# Gripping the Active-Site Proline of Glutaredoxin

A proline stands at the start of a helix in the target, a bacterial glutaredoxin, within its Cys-Pro-Tyr-Cys active-site motif. The binder, an antibody Fv, surrounds this ring with its heavy chain (HC), while its light chain (LC) covers the neighboring loops. All structures and binding effects here are computed rather than measured.

Target: MSQPEITIYSTLVCPYCVAAKNFLKSKNLEWKEIRIDLDPAEREKMMARAKRTSVPQIFVGDVHVGGYDDMMALHREGKFEPLLAGSKE

Starting design: VH: QVQLQQSGPRLVRPSQTLSLTCAISGDAINKRGLFWSWIRQSPSRGLEWLGRTFYVFVFYNDYAVSVKSRITVNPDTSRNQFTLQLNSVTPEDTALYYCARSNYPIGAGAFDYWGQGTLVTVSS VL: QSALTQPASVSGSPGQSITISCTGTSSDIGDYDYVSWYQQHPDKAPKVLLYDVSKRASGVSSRFSGSKSGNTASLTISGLQAEDQADYHCSSINDNAPHVFGGGTKLTVL

Numbering is sequential along each chain, not by an antibody scheme. Binder residues carry HC or LC, and the starting design is the first running best.

## 1. HC V56W and HC Y60M

Judged against the running best, the HC V56W and Y60M candidate's predicted hold is far looser. In CDR-H2, HC Val56 nestles among target Pro15, Tyr16, Ala19 and Tyr68, while HC Tyr60 lies against Val18, Ala19 and Asn22. The candidate has no reliable pose. Tryptophan may crowd the helix and methionine may cover it poorly, but their effects cannot be separated.

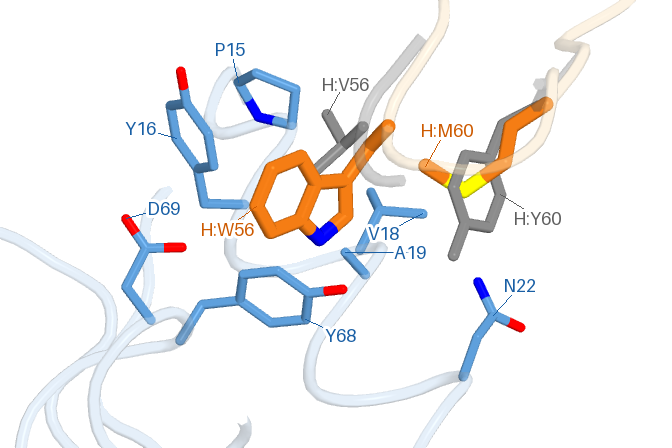
HC V56W and Y60M overlaid on the earlier pose near target Pro15, Ala19, Asn22 and Tyr68, with old side chains gray, new ones orange and target residues blue. Only one of the repeated predictions is pictured each time, with dashes for its possible hydrogen bonds; the text goes by what most predictions agree on, which may be fewer bonds.

## 2. HC V56M

According to the prediction, HC V56M makes the binder worse at holding the target. Methionine's placement is uncertain. It is hydrophobic like valine, but longer and more flexible, so the space between target Pro15 and Tyr68 probably selects for shape too. Valine stays.

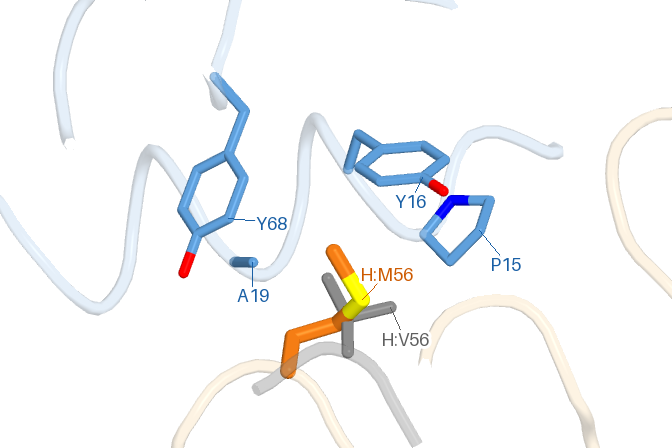
HC V56M with target Pro15, Tyr16, Ala19 and Tyr68.

## 3. LC I93Y

Versus the running best, LC I93Y is predicted to bind far worse. LC Ile93, in CDR-L3, meets target Leu12 and Val13, a natural pairing of aliphatic side chains. No dependable pose emerges with tyrosine, whose rigid ring may be too large here.

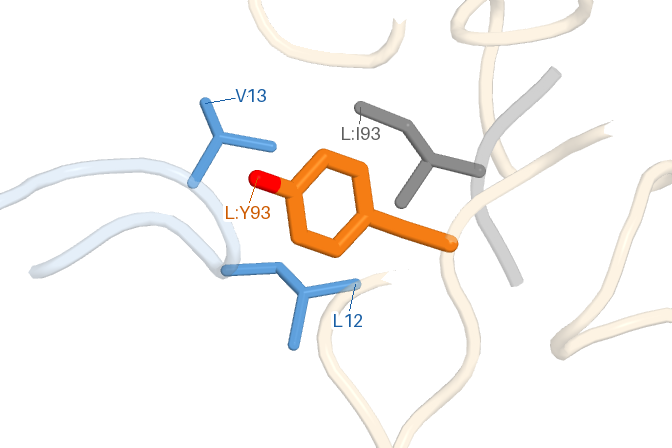
LC I93Y with target Leu12 and Val13.

## 4. LC D95Y

The LC D95Y candidate is dropped, as its modelled binding is far worse. LC Asp95, also in CDR-L3, only grazes target Leu12 and Arg35, and the new contacts are unknown. Added bulk or lost attraction to the arginine could matter, but such light contact does not explain so large a loss.

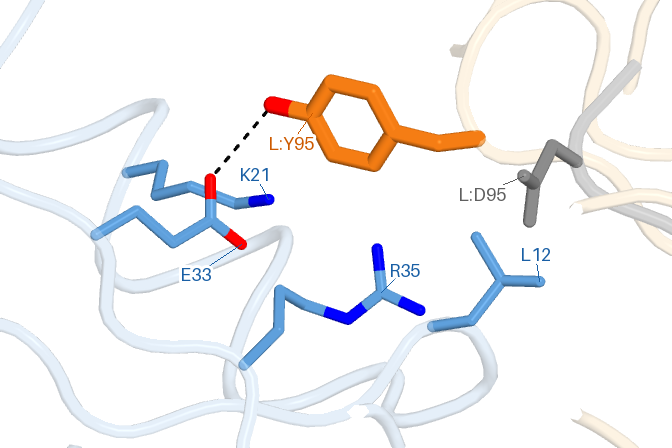
LC D95Y with target Leu12, Lys21, Glu33 and Arg35.

## 5. HC V56F

HC V56F is computed to be strongly unfavorable for binding. An aromatic ring replaces the compact valine beside target Pro15 and Ala19, and the complex cannot be placed with confidence. Phenylalanine costs more than methionine does, which suggests a tight size limit.

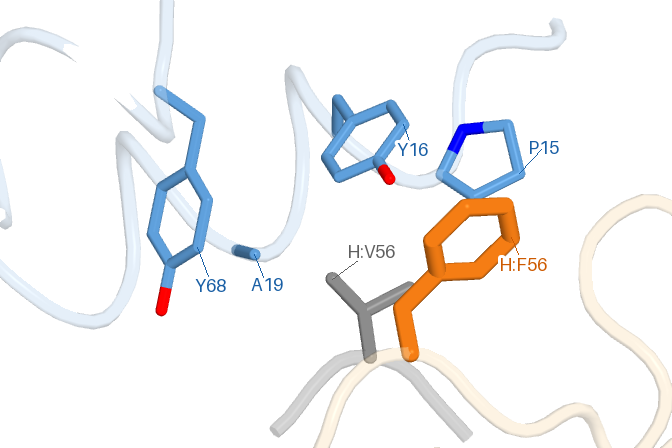
HC V56F with target Pro15, Tyr16, Ala19 and Tyr68.

## 6. HC F35N and HC V56L

For HC F35N with HC V56L, the predicted effect on binding is strongly unfavorable. HC Phe35, in CDR-H1, rests on target Pro15, and asparagine offers no comparable flat, nonpolar face. Leucine, meanwhile, reaches farther than valine. With no trustworthy pose, either mutation or both could be responsible.

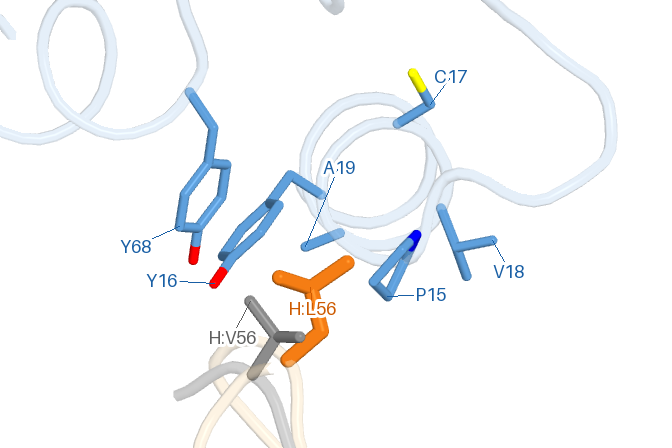
HC V56L overlaid on the earlier pose near target Pro15, Tyr16, Ala19 and Tyr68.

## 7. HC A108Y

With HC A108Y, the modelled hold is far looser than that of the running best. HC Ala108, in CDR-H3, has just a methyl side chain and sits against target Val13. The new arrangement is unresolved, but tyrosine plausibly needs more room than this close approach allows.

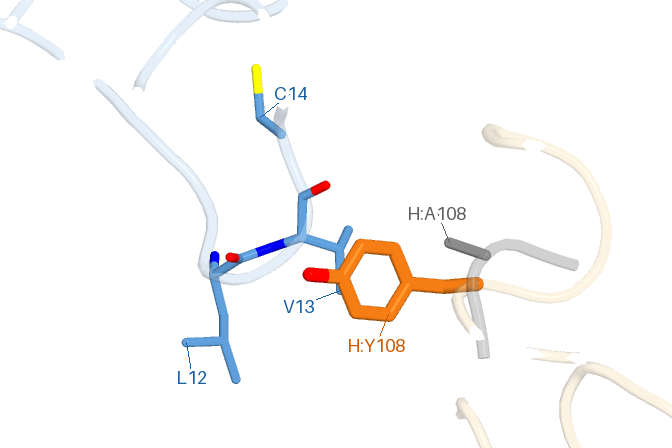
HC A108Y overlaid on the earlier pose near target Leu12, Val13 and Cys14.

## 8. LC D31R

The prediction is that LC D31R makes the binder better at holding the target. At this CDR-L1 position, both aspartate and arginine lean on target Leu38, while neighboring LC Tyr32 loses its packing against Leu12 and Leu38. Contacts alone therefore do not explain the gain. A positive charge may suit the surroundings of target Asp37, although no salt bridge appears. This candidate becomes the running best.

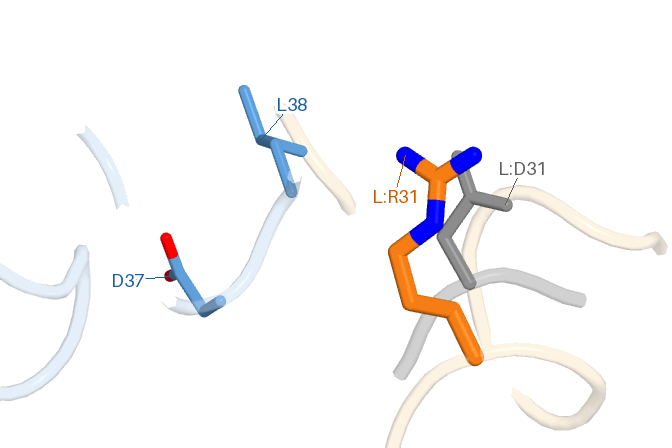
LC D31R with target Asp37 and Leu38.

## 9. HC G33R

HC G33R is expected to bind far worse than the running best. HC Gly33, in CDR-H1, just brushes target Tyr16, and the arginine version settles into no convincing pose. Glycine may be needed for its small size or for backbone angles that other residues resist.

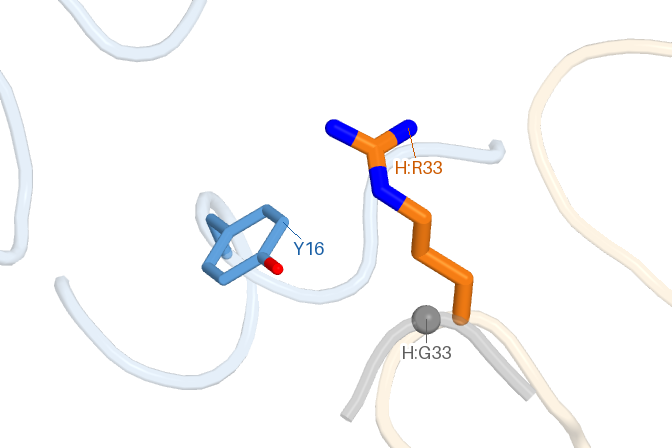
HC G33R with target Tyr16.

## 10. HC Y104F

The HC Y104F candidate is set aside, with far worse predicted binding. HC Tyr104, in CDR-H3, spans target Val13, Cys14, Pro15 and Tyr16. Phenylalanine lacks only the hydroxyl, yet the pose becomes uncertain. That group seems to matter, although the modelled contacts show no hydrogen bond to the target that would explain why.

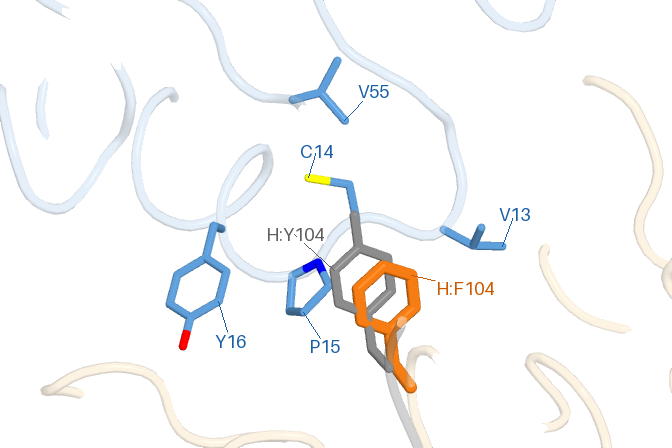
HC Y104F with target Val13, Cys14, Pro15, Tyr16 and Val55.

## 11. LC R31Y

LC R31Y is predicted to be strongly unfavorable for binding. Arginine touches target Leu38, whereas tyrosine cannot be reliably positioned. Since both aspartate and tyrosine trail arginine, merely avoiding a negative charge seems insufficient, and positive charge or flexibility may count. Arginine stays.

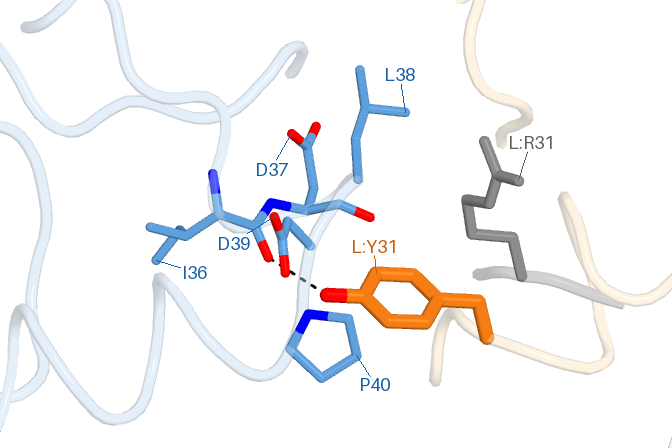
LC R31Y with target Asp37, Leu38 and Asp39.

## 12. HC F57D

For HC F57D, the computed effect on binding is strongly favorable. HC Phe57, in CDR-H2, simply lies against target Tyr68. Aspartate keeps that contact and adds a hydrogen bond to the same residue. A carboxylate is a good acceptor for a tyrosine hydroxyl, which likely contributes to the gain. The mutation joins LC D31R in the running best.

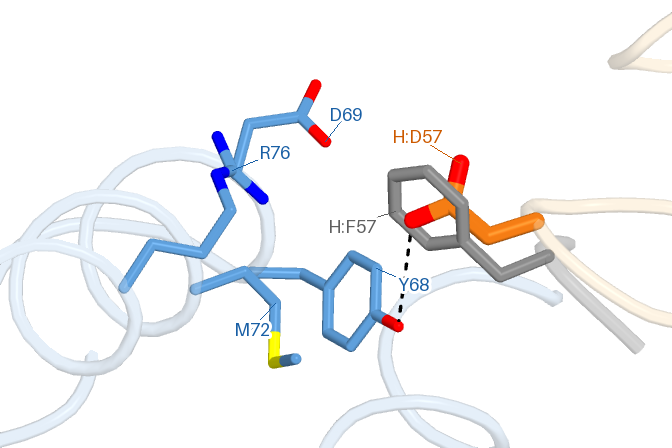
HC F57D with target Tyr68, Asp69, Met72 and Arg76.

## 13. HC F54V and HC Y104R

Judged against the running best, HC F54V with HC Y104R gives a far looser predicted hold. HC Phe54, in CDR-H2, covers target Pro15 and Val18, but valine reaches only Pro15. HC Arg104 keeps Tyr16 and gives up Val13, Cys14 and Pro15.

The pose shifts: the HC Gly33 backbone hydrogen-bonds to target Tyr16, HC Tyr60 trades Asn22 for Pro15, and LC Arg31 reaches Asp37. Meanwhile, HC Arg32 leaves Tyr16 and HC Asp57 loses its hydrogen bond to Tyr68. The new contacts apparently cannot replace the aromatic cover, though neither mutation can be blamed alone.

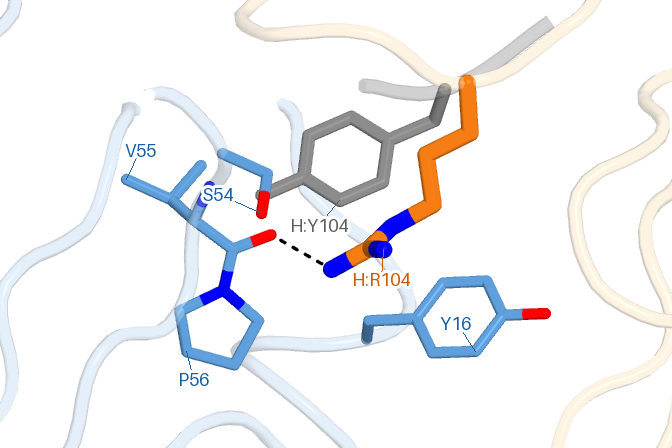
HC Y104R near target Tyr16, Ser54, Val55 and Pro56, with the old binder overlaid on the new pose.

## 14. HC D57S and LC Y32I

According to the prediction, HC D57S with LC Y32I makes the binder worse at holding the target. Serine keeps the hydrogen bond to target Tyr68 but not the packing. In CDR-L1, isoleucine touches target Leu38 but forfeits tyrosine's hydrogen bond to Arg35 and its contact with Asp37. LC Ile93 gains contact with Leu12. Losses at either site may outweigh the added hydrophobic contact, and neither mutation is kept.

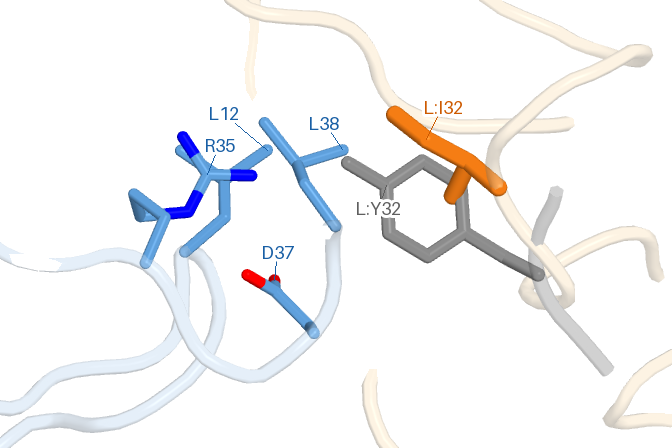
LC Y32I with target Leu12, Arg35, Asp37 and Leu38.

## 15. HC F59W and LC P98Q

Versus the running best, HC F59W with LC P98Q is predicted to bind better. Neither position, in CDR-H2 and CDR-L3 respectively, touches the target consistently before or after. Elsewhere, HC Phe35 gains target Val13 as HC Ala108 loses it, and LC Tyr32 exchanges Asp37 for Leu12 and Leu38. This suggests an indirect adjustment of the loops, attributable to neither mutation alone. Both are carried forward.

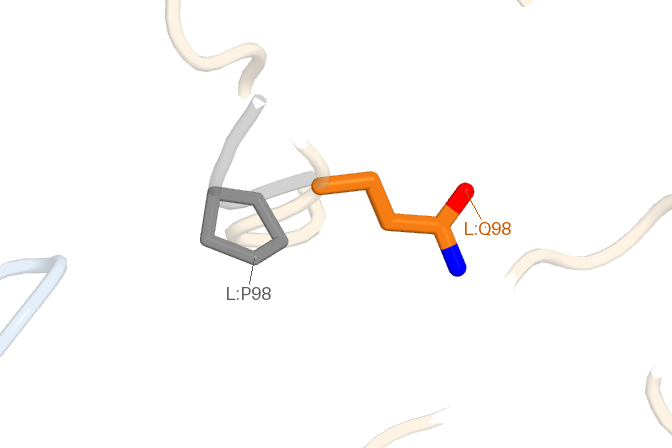
LC P98Q, with no target residue near enough to be drawn.

## What this target wants

The overall best design carries HC F57D, HC F59W, LC D31R and LC P98Q. It is predicted to bind far better than the start, with a confidently modelled interface.

Final design: VH: QVQLQQSGPRLVRPSQTLSLTCAISGDAINKRGLFWSWIRQSPSRGLEWLGRTFYVDVWYNDYAVSVKSRITVNPDTSRNQFTLQLNSVTPEDTALYYCARSNYPIGAGAFDYWGQGTLVTVSS VL: QSALTQPASVSGSPGQSITISCTGTSSDIGRYDYVSWYQQHPDKAPKVLLYDVSKRASGVSSRFSGSKSGNTASLTISGLQAEDQADYHCSSINDNAQHVFGGGTKLTVL

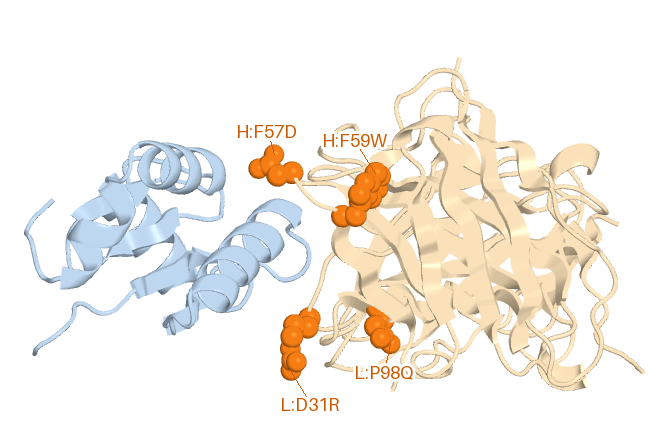
The final complex, with the target pale blue, the binder pale orange and side chains that differ from the start as orange spheres.

The predictions favor an aromatic enclosure for target Pro15, built from HC Phe35, Phe54 and Tyr104, with the tyrosine's hydroxyl intact. Compact HC Val56 completes it, and HC Tyr60 continues along the helix. Target Leu12 and Val13 take nonpolar contact from LC Tyr32, Tyr34, Ile93 and Ala97.

Around this core, the favored design uses polar partners. HC Arg32 forms a salt bridge with target Asp69, LC Tyr32 hydrogen-bonds to Arg35, and LC Arg31 rests on Leu38 in an acidic loop. HC Asp57 both touches and hydrogen-bonds to Tyr68, and is favored despite the like charge of nearby Asp69.

The predictions argue against extra bulk at HC Gly33, Val56 and Ala108, and against tyrosine at LC positions 31, 93 and 95. Removing the core's aromatic rings also looks costly, although that evidence comes only from paired mutations.